The target is GST-6.0, a glutathione S-transferase from Pseudomonadota bacteria. The site considered here is a small surface patch where a short helical stretch lies beside two strands and the turn that links them. It offers a binder a few hydrophobic side chains and several accessible backbone groups.

Target sequence: MTITLYHAPGACSIATYVSLLEAGADFDVELISLAKKEQTSDRYKALNPKQKVPYLVVDGKGLSENAAILTWIASTYPDANLLPKDTFERARAISHMNWFSSGMHPHITRHFRTAKFCEIESAHEDIKAKAKAMFFEQMALVEQELDGRTWFFDHNTACDAYFFWVYDRALREDFDLSEFRNCTAHYEAMKERPNVQKALAHTQ

The binder is a nanobody (VHH) of 112 residues, with this starting sequence: EVQLVESGGGLVQAGGSLRLSCVASGITFGDEIQAWYRQPPGNERDWVATINGGSTYYADSVKGRFTVSRDNAKNTLYLQMNSLEPEDTATYYCWDALHKIWGQGTLVTVSS

Every structure and every effect on binding described here comes from a predictive model, not from measurement. Residues are numbered sequentially along each chain, without an antibody numbering scheme.

The target's helix contributes D42, K45, A46 and L47, with P49 just beyond it. Its strands carry Y55, V57, K61 and G62, and D59 and G60 form the turn. In the starting design, the binder's CDR1 lies along this turn, and its I33 makes a main-chain hydrogen bond with target G60. From CDR2, T50 bonds to the backbone of target A46, and N52 to target Y55 and the G62 backbone. Framework W47 covers the helix, while W95 and L98 of CDR3 meet target L47 and the turn, respectively.

Each variant is built on the current lead, the best design so far, and compared with it. All substitutions are in the binder.

## Variant 1: E32R/A35I/Y57A

E32R/A35I/Y57A is a predicted gain over the starting design. In CDR1, R32 keeps the glutamate's contact with target G60 and also reaches K61, while I35 sits against target A46, which alanine only grazed. In CDR2, A57 still meets target P49 without the tyrosine ring.

Nearby, binder A97 gains contact with target G60, while binder I33 and Y37 lose touch with target L47 and A46, respectively. Binder D46 also no longer lies close to the similarly charged target D42. Fuller packing and less repulsion could both contribute, but this comparison cannot apportion the credit. All three substitutions are carried forward.

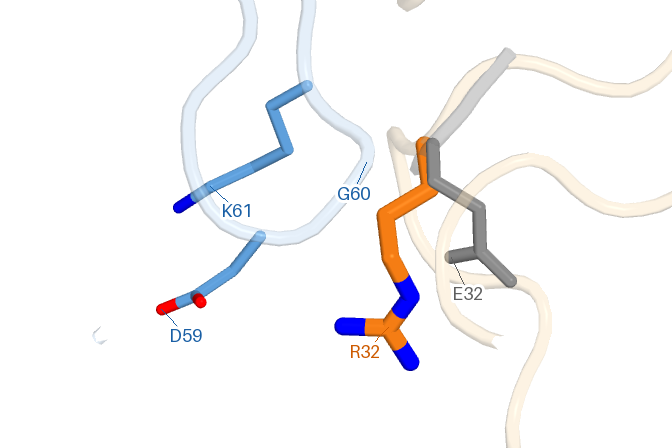
E32R beside target D59, G60 and K61, with the old side chain in gray, the new one in orange and target residues in blue. The close-ups each come from a single predicted structure, whose polar contacts are dashed; the text follows the consensus of the predictions, so the two can differ.

## Variant 2: R32K/T50R/A57S

R32K/T50R/A57S is strongly disfavored by the calculation. In the current lead, these positions touch the target's turn, A46 and P49, but the variant cannot be placed reliably on the target. Arginine may be too long for the spot where T50 bonds to the A46 backbone, although the other substitutions could share the blame.

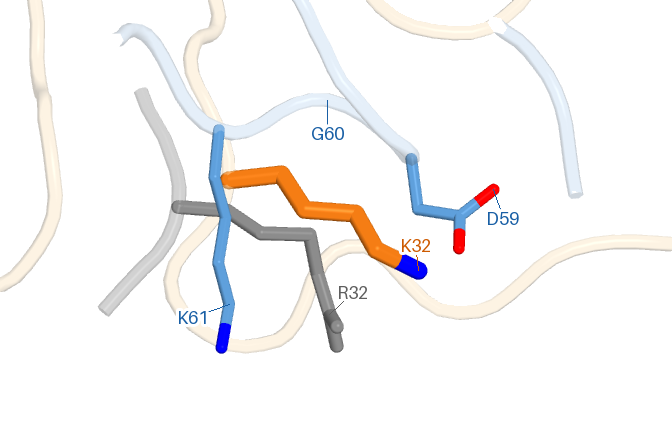
R32K with target D59, G60 and K61.

## Variant 3: D31E/R32N/T50M

D31E/R32N/T50M brings a large predicted loss. Binder D31 and R32 both lie against target K61 in the current lead, and T50 against A46. The model settles on no convincing complex for the variant, so there are no new contacts to inspect. Like the previous variant, it lengthens residue 50 and replaces R32, leaving those effects entangled.

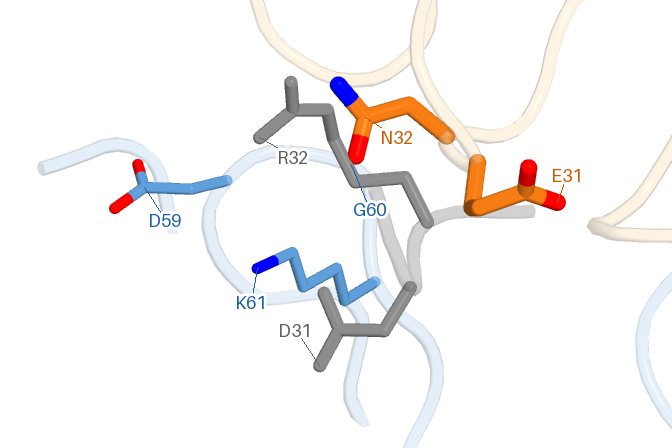
R32N and D31E near target D59, G60 and K61.

## Variant 4: N52E

N52E, in CDR2, is expected to hurt. The asparagine's hydrogen bond to target Y55 gives way to one between glutamate and the target's G62 backbone, and binder K100 gains a bond to target T4. The exchange is apparently a poor one. A short, neutral amide, able both to donate and to accept hydrogen bonds, may suit this strand edge better than a longer, charged carboxylate.

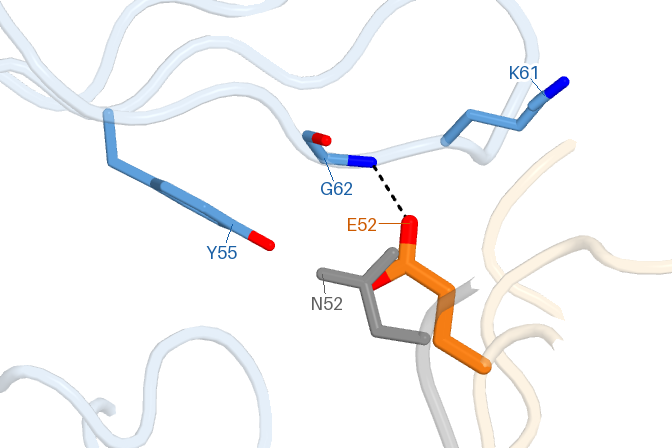
N52E with target Y55, K61 and G62.

## Variant 5: A57M

With A57M, the nanobody is less likely to bind, by the model. Both alanine and methionine rest on target P49, so the contacts do not explain the loss. One possibility is that a flexible side chain costs more to hold in place while finding no new partner.

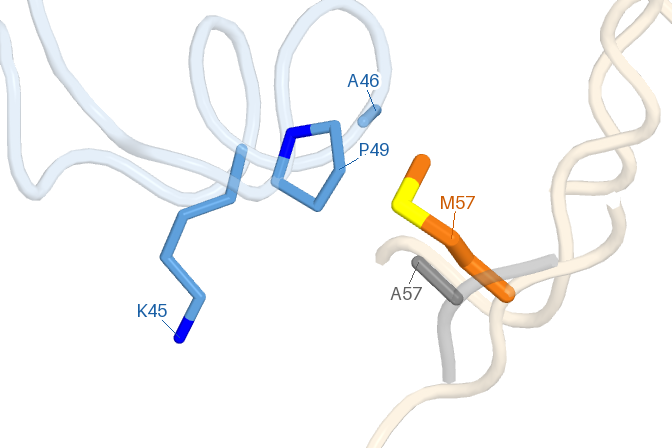
A57M near target K45, A46 and P49.

## Variant 6: T50S

T50S is expected to help. Serine keeps the hydrogen bond to the backbone of target A46 but gives up threonine's packing against that residue, and binder I33 regains its contact with target L47. The hydroxyl seems to be the useful part, and removing the methyl group may let neighboring residues settle more closely. S50 joins R32, I35 and A57 in the current lead.

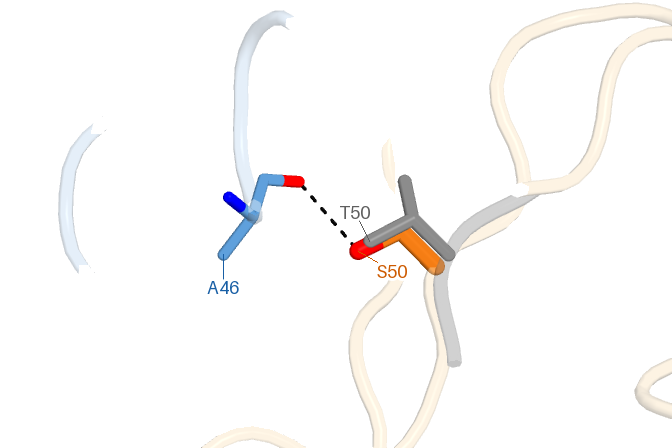
T50S beside target A46.

## Variant 7: R32G/I35R/A57S

The calculation strongly disfavors R32G/I35R/A57S. In the current lead, R32 now bonds to the backbone of target D59, while I35 and A57 meet target A46 and P49. The variant yields no trustworthy binding arrangement. Pressing a charged arginine against the nonpolar A46 is a plausible cause, but it is not tested separately.

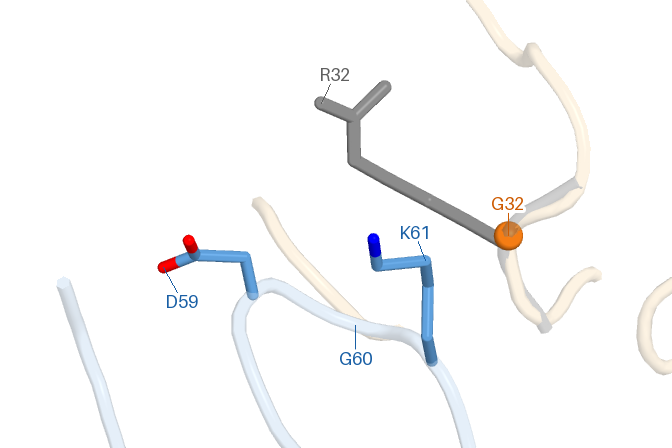
R32G with target D59, G60 and K61, the variant overlaid on the earlier design's pose.

## Variant 8: D31T/A57V/A97P

D31T/A57V/A97P is expected to hurt considerably. T31 only brushes target K61, where aspartate made firm contact, and V57 stays on target P49. In CDR3, P97 meets target L47 instead of G60, and binder W95 loses its own contact with L47.

New contacts from binder R32, I33 and L98 to target D59, V57 and T2, respectively, do not compensate. Proline restricts the backbone and may reshape CDR3 at the tryptophan's expense, though its share of the loss is unknown.

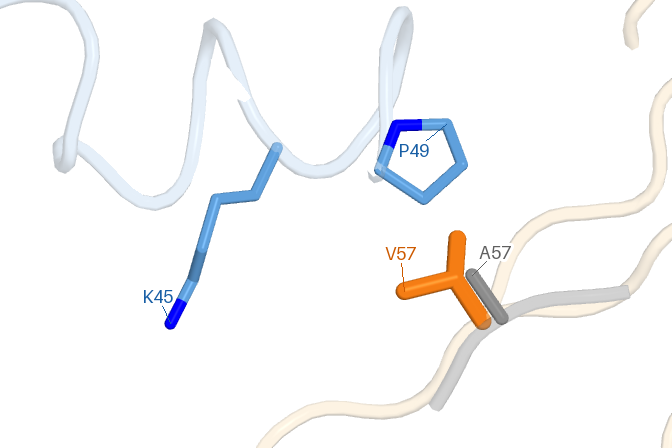
A57V near target K45 and P49.

## Variant 9: I35F/A97L/L98N

I35F/A97L/L98N gives a predicted loss. The larger F35 reaches target L47 as well as A46. L97 leaves target G60 and only skims L47 and V57, while N98 remains against target D59. Binder S50 gains packing with A46, but binder I33 and W95 both lose L47. The bulkier newcomers may be displacing residues that already fit this leucine well.

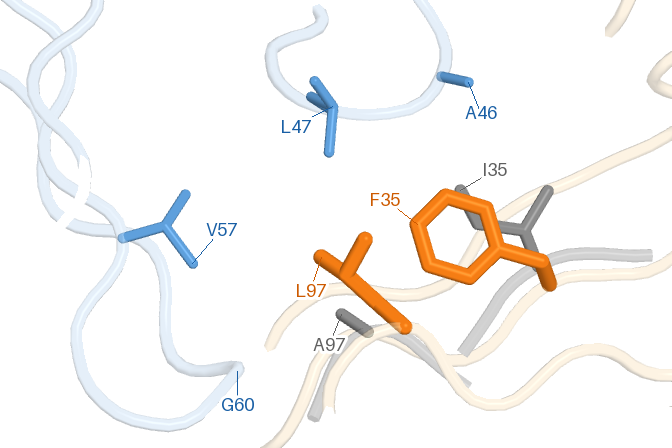
I35F and A97L with target A46, L47, V57 and G60.

## Variant 10: R32I

R32I leaves predicted binding about the same. Isoleucine still touches target G60, but lacks arginine's contact with K61 and its hydrogen bond to the D59 backbone. Those interactions seem to add little, perhaps because water competes well for hydrogen bonds at a protein's surface. The current lead keeps R32.

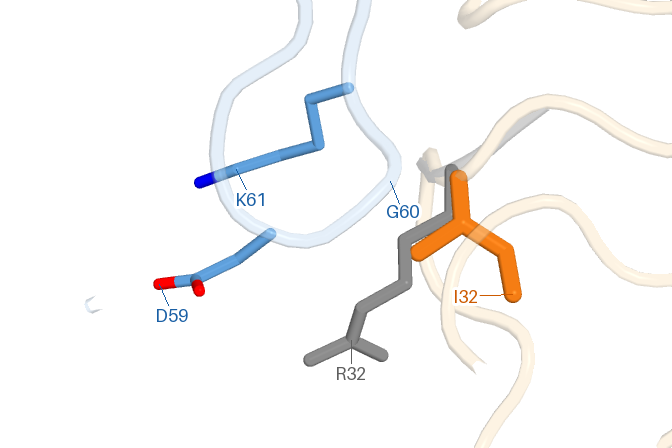
R32I beside target D59, G60 and K61.

## Variant 11: I33A/I35S/S50G

I33A/I35S/S50G makes the nanobody far less likely to bind, by the model. It trims the isoleucines that cover target L47 and A46 and removes the serine hydroxyl at the A46 backbone. No dependable complex emerges, which suggests that too much hydrophobic surface and polar anchoring have gone at once.

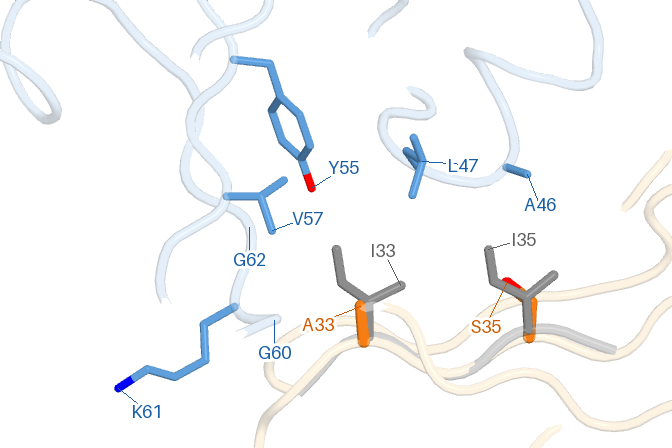
I33A and I35S with target A46, L47, Y55, V57 and G60 to G62, the variant overlaid on the earlier design's pose.

## Variant 12: R32K/I33L/L98V

A large predicted loss follows from R32K/I33L/L98V. The original residues all touch the target's turn, with I33 also on L47, and the model cannot position the variant with any certainty. Each substitution preserves chemical character but changes length or branching, so shape may matter here. Which one is responsible remains unresolved.

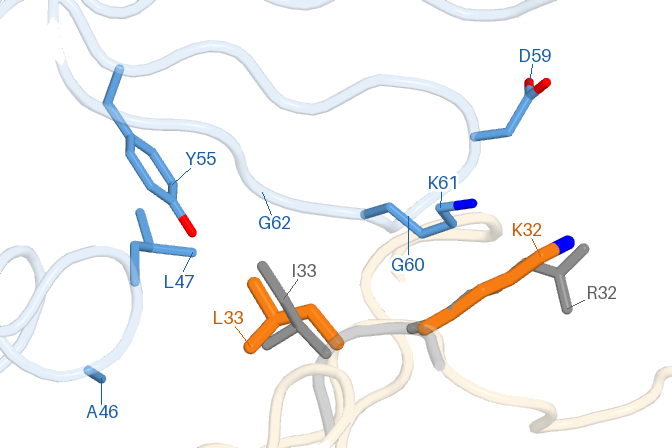
I33L and R32K with target A46, L47, Y55 and D59 to G62.

## Variant 13: R32G

R32G is roughly neutral in the calculation. Glycine loses the bond to the target's D59 backbone and keeps only faint contact with G60 and K61. Since the whole side chain is dispensable, the loss in variant 7 more likely reflects I35R, A57S or the combination. The current lead is unchanged.

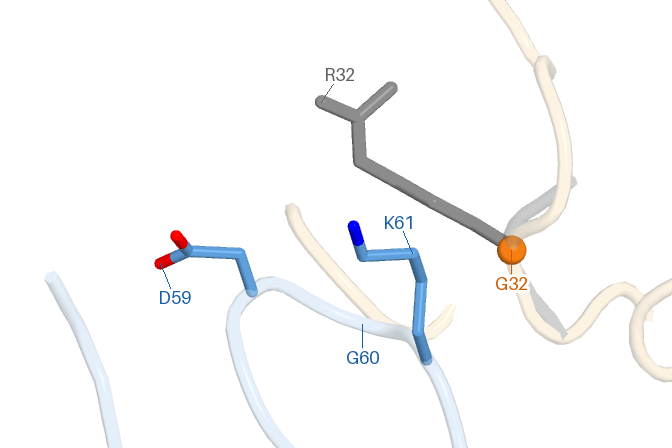
R32G near target D59, G60 and K61.

## Variant 14: R32T/I33T/S50R

R32T/I33T/S50R is expected to hurt badly. The replaced residues engage the target's turn, L47 and the A46 backbone, and the variant has no reliably modelled binding mode. A long side chain at position 50 again accompanies a large loss, consistent with limited room there, but the CDR1 substitutions may contribute too.

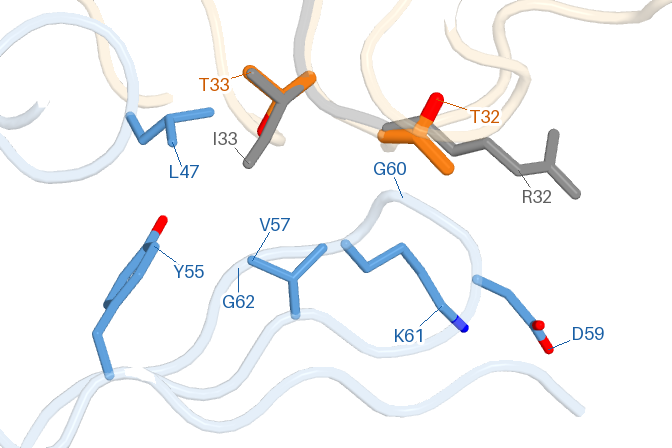
I33T and R32T with target L47, Y55, V57 and D59 to G62, the variant overlaid on the earlier design's pose.

## Variant 15: I33T

On its own, I33T is disfavored by the calculation. Threonine keeps the main-chain bond to target G60 and adds a further hydrogen bond to that backbone. However, it loses isoleucine's contact with target L47, and binder W95 comes away from L47 too. Hydrophobic cover for this leucine appears to be worth more than the added polar interaction.

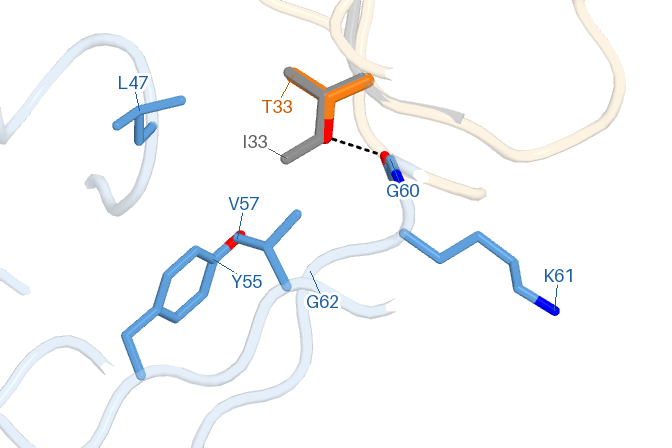
I33T with target L47, Y55, V57 and G60 to G62.

## Variant 16: R32N

R32N is a predicted loss. Asparagine stays against target G60 but gives up K61 and the bond to the D59 backbone. Isoleucine lost the same interactions without penalty, so the contacts do not account for this result.

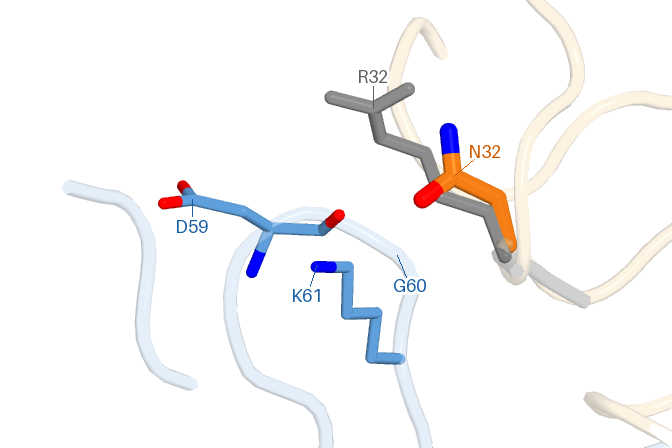
R32N beside target D59, G60 and K61.

## Variant 17: I35A

I35A, which restores the starting residue, is strongly disfavored by the calculation. Isoleucine rests against target A46, whereas alanine makes no lasting contact with the target, and binder A97 also loses target G60. The shorter side chain probably leaves a gap beside the helix. This isolates the importance of I35 in the current lead and suggests that it contributed to the gain in variant 1.

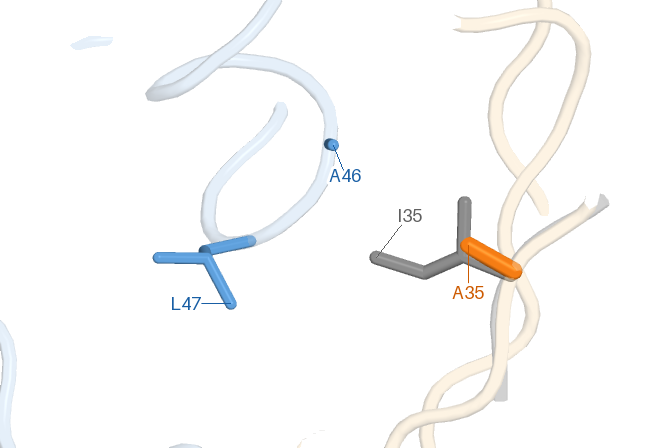
I35A near target A46 and L47.

## The final design

The best design overall is variant 6, which carries E32R/A35I/T50S/Y57A. It represents a large predicted gain over the start, and the model is confident in its interface.

Final sequence: EVQLVESGGGLVQAGGSLRLSCVASGITFGDRIQIWYRQPPGNERDWVASINGGSTAYADSVKGRFTVSRDNAKNTLYLQMNSLEPEDTATYYCWDALHKIWGQGTLVTVSS

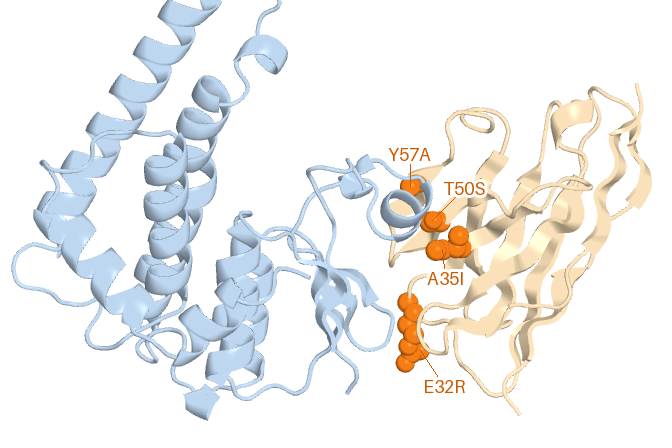
The whole final complex, with the target in pale blue, the binder in pale orange and the side chains that differ from the start as orange spheres.

## What this target wants from a binder

The predictions favor well-fitted hydrophobic cover over target A46 and L47. Isoleucine at binder positions 33 and 35 supplies it, and either a polar threonine at 33 or a short alanine at 35 is expected to hurt. Binder W47 and W95 complete the cover on the helix. Neither is substituted here, but every variant seen to separate W95 from target L47 is disfavored.

Around this core, the model prefers compact side chains: serine at 50 to bond with the target's A46 backbone, asparagine at 52 for target Y55 and G62, and alanine at 57 beside target P49. The target's turn is held by the I33 main chain, with binder D31, A97 and L98 alongside. Position 32 is more permissive, accepting arginine, isoleucine or glycine about equally, though not asparagine.

The predictions argue against glutamate at 52 and methionine at 57. Long side chains at 50, arginine or phenylalanine at 35, and proline at 97 also look risky, although they appear only in combination with other substitutions. Throughout, the calculation favors preserving the fit around target A46 and L47 over adding contacts elsewhere.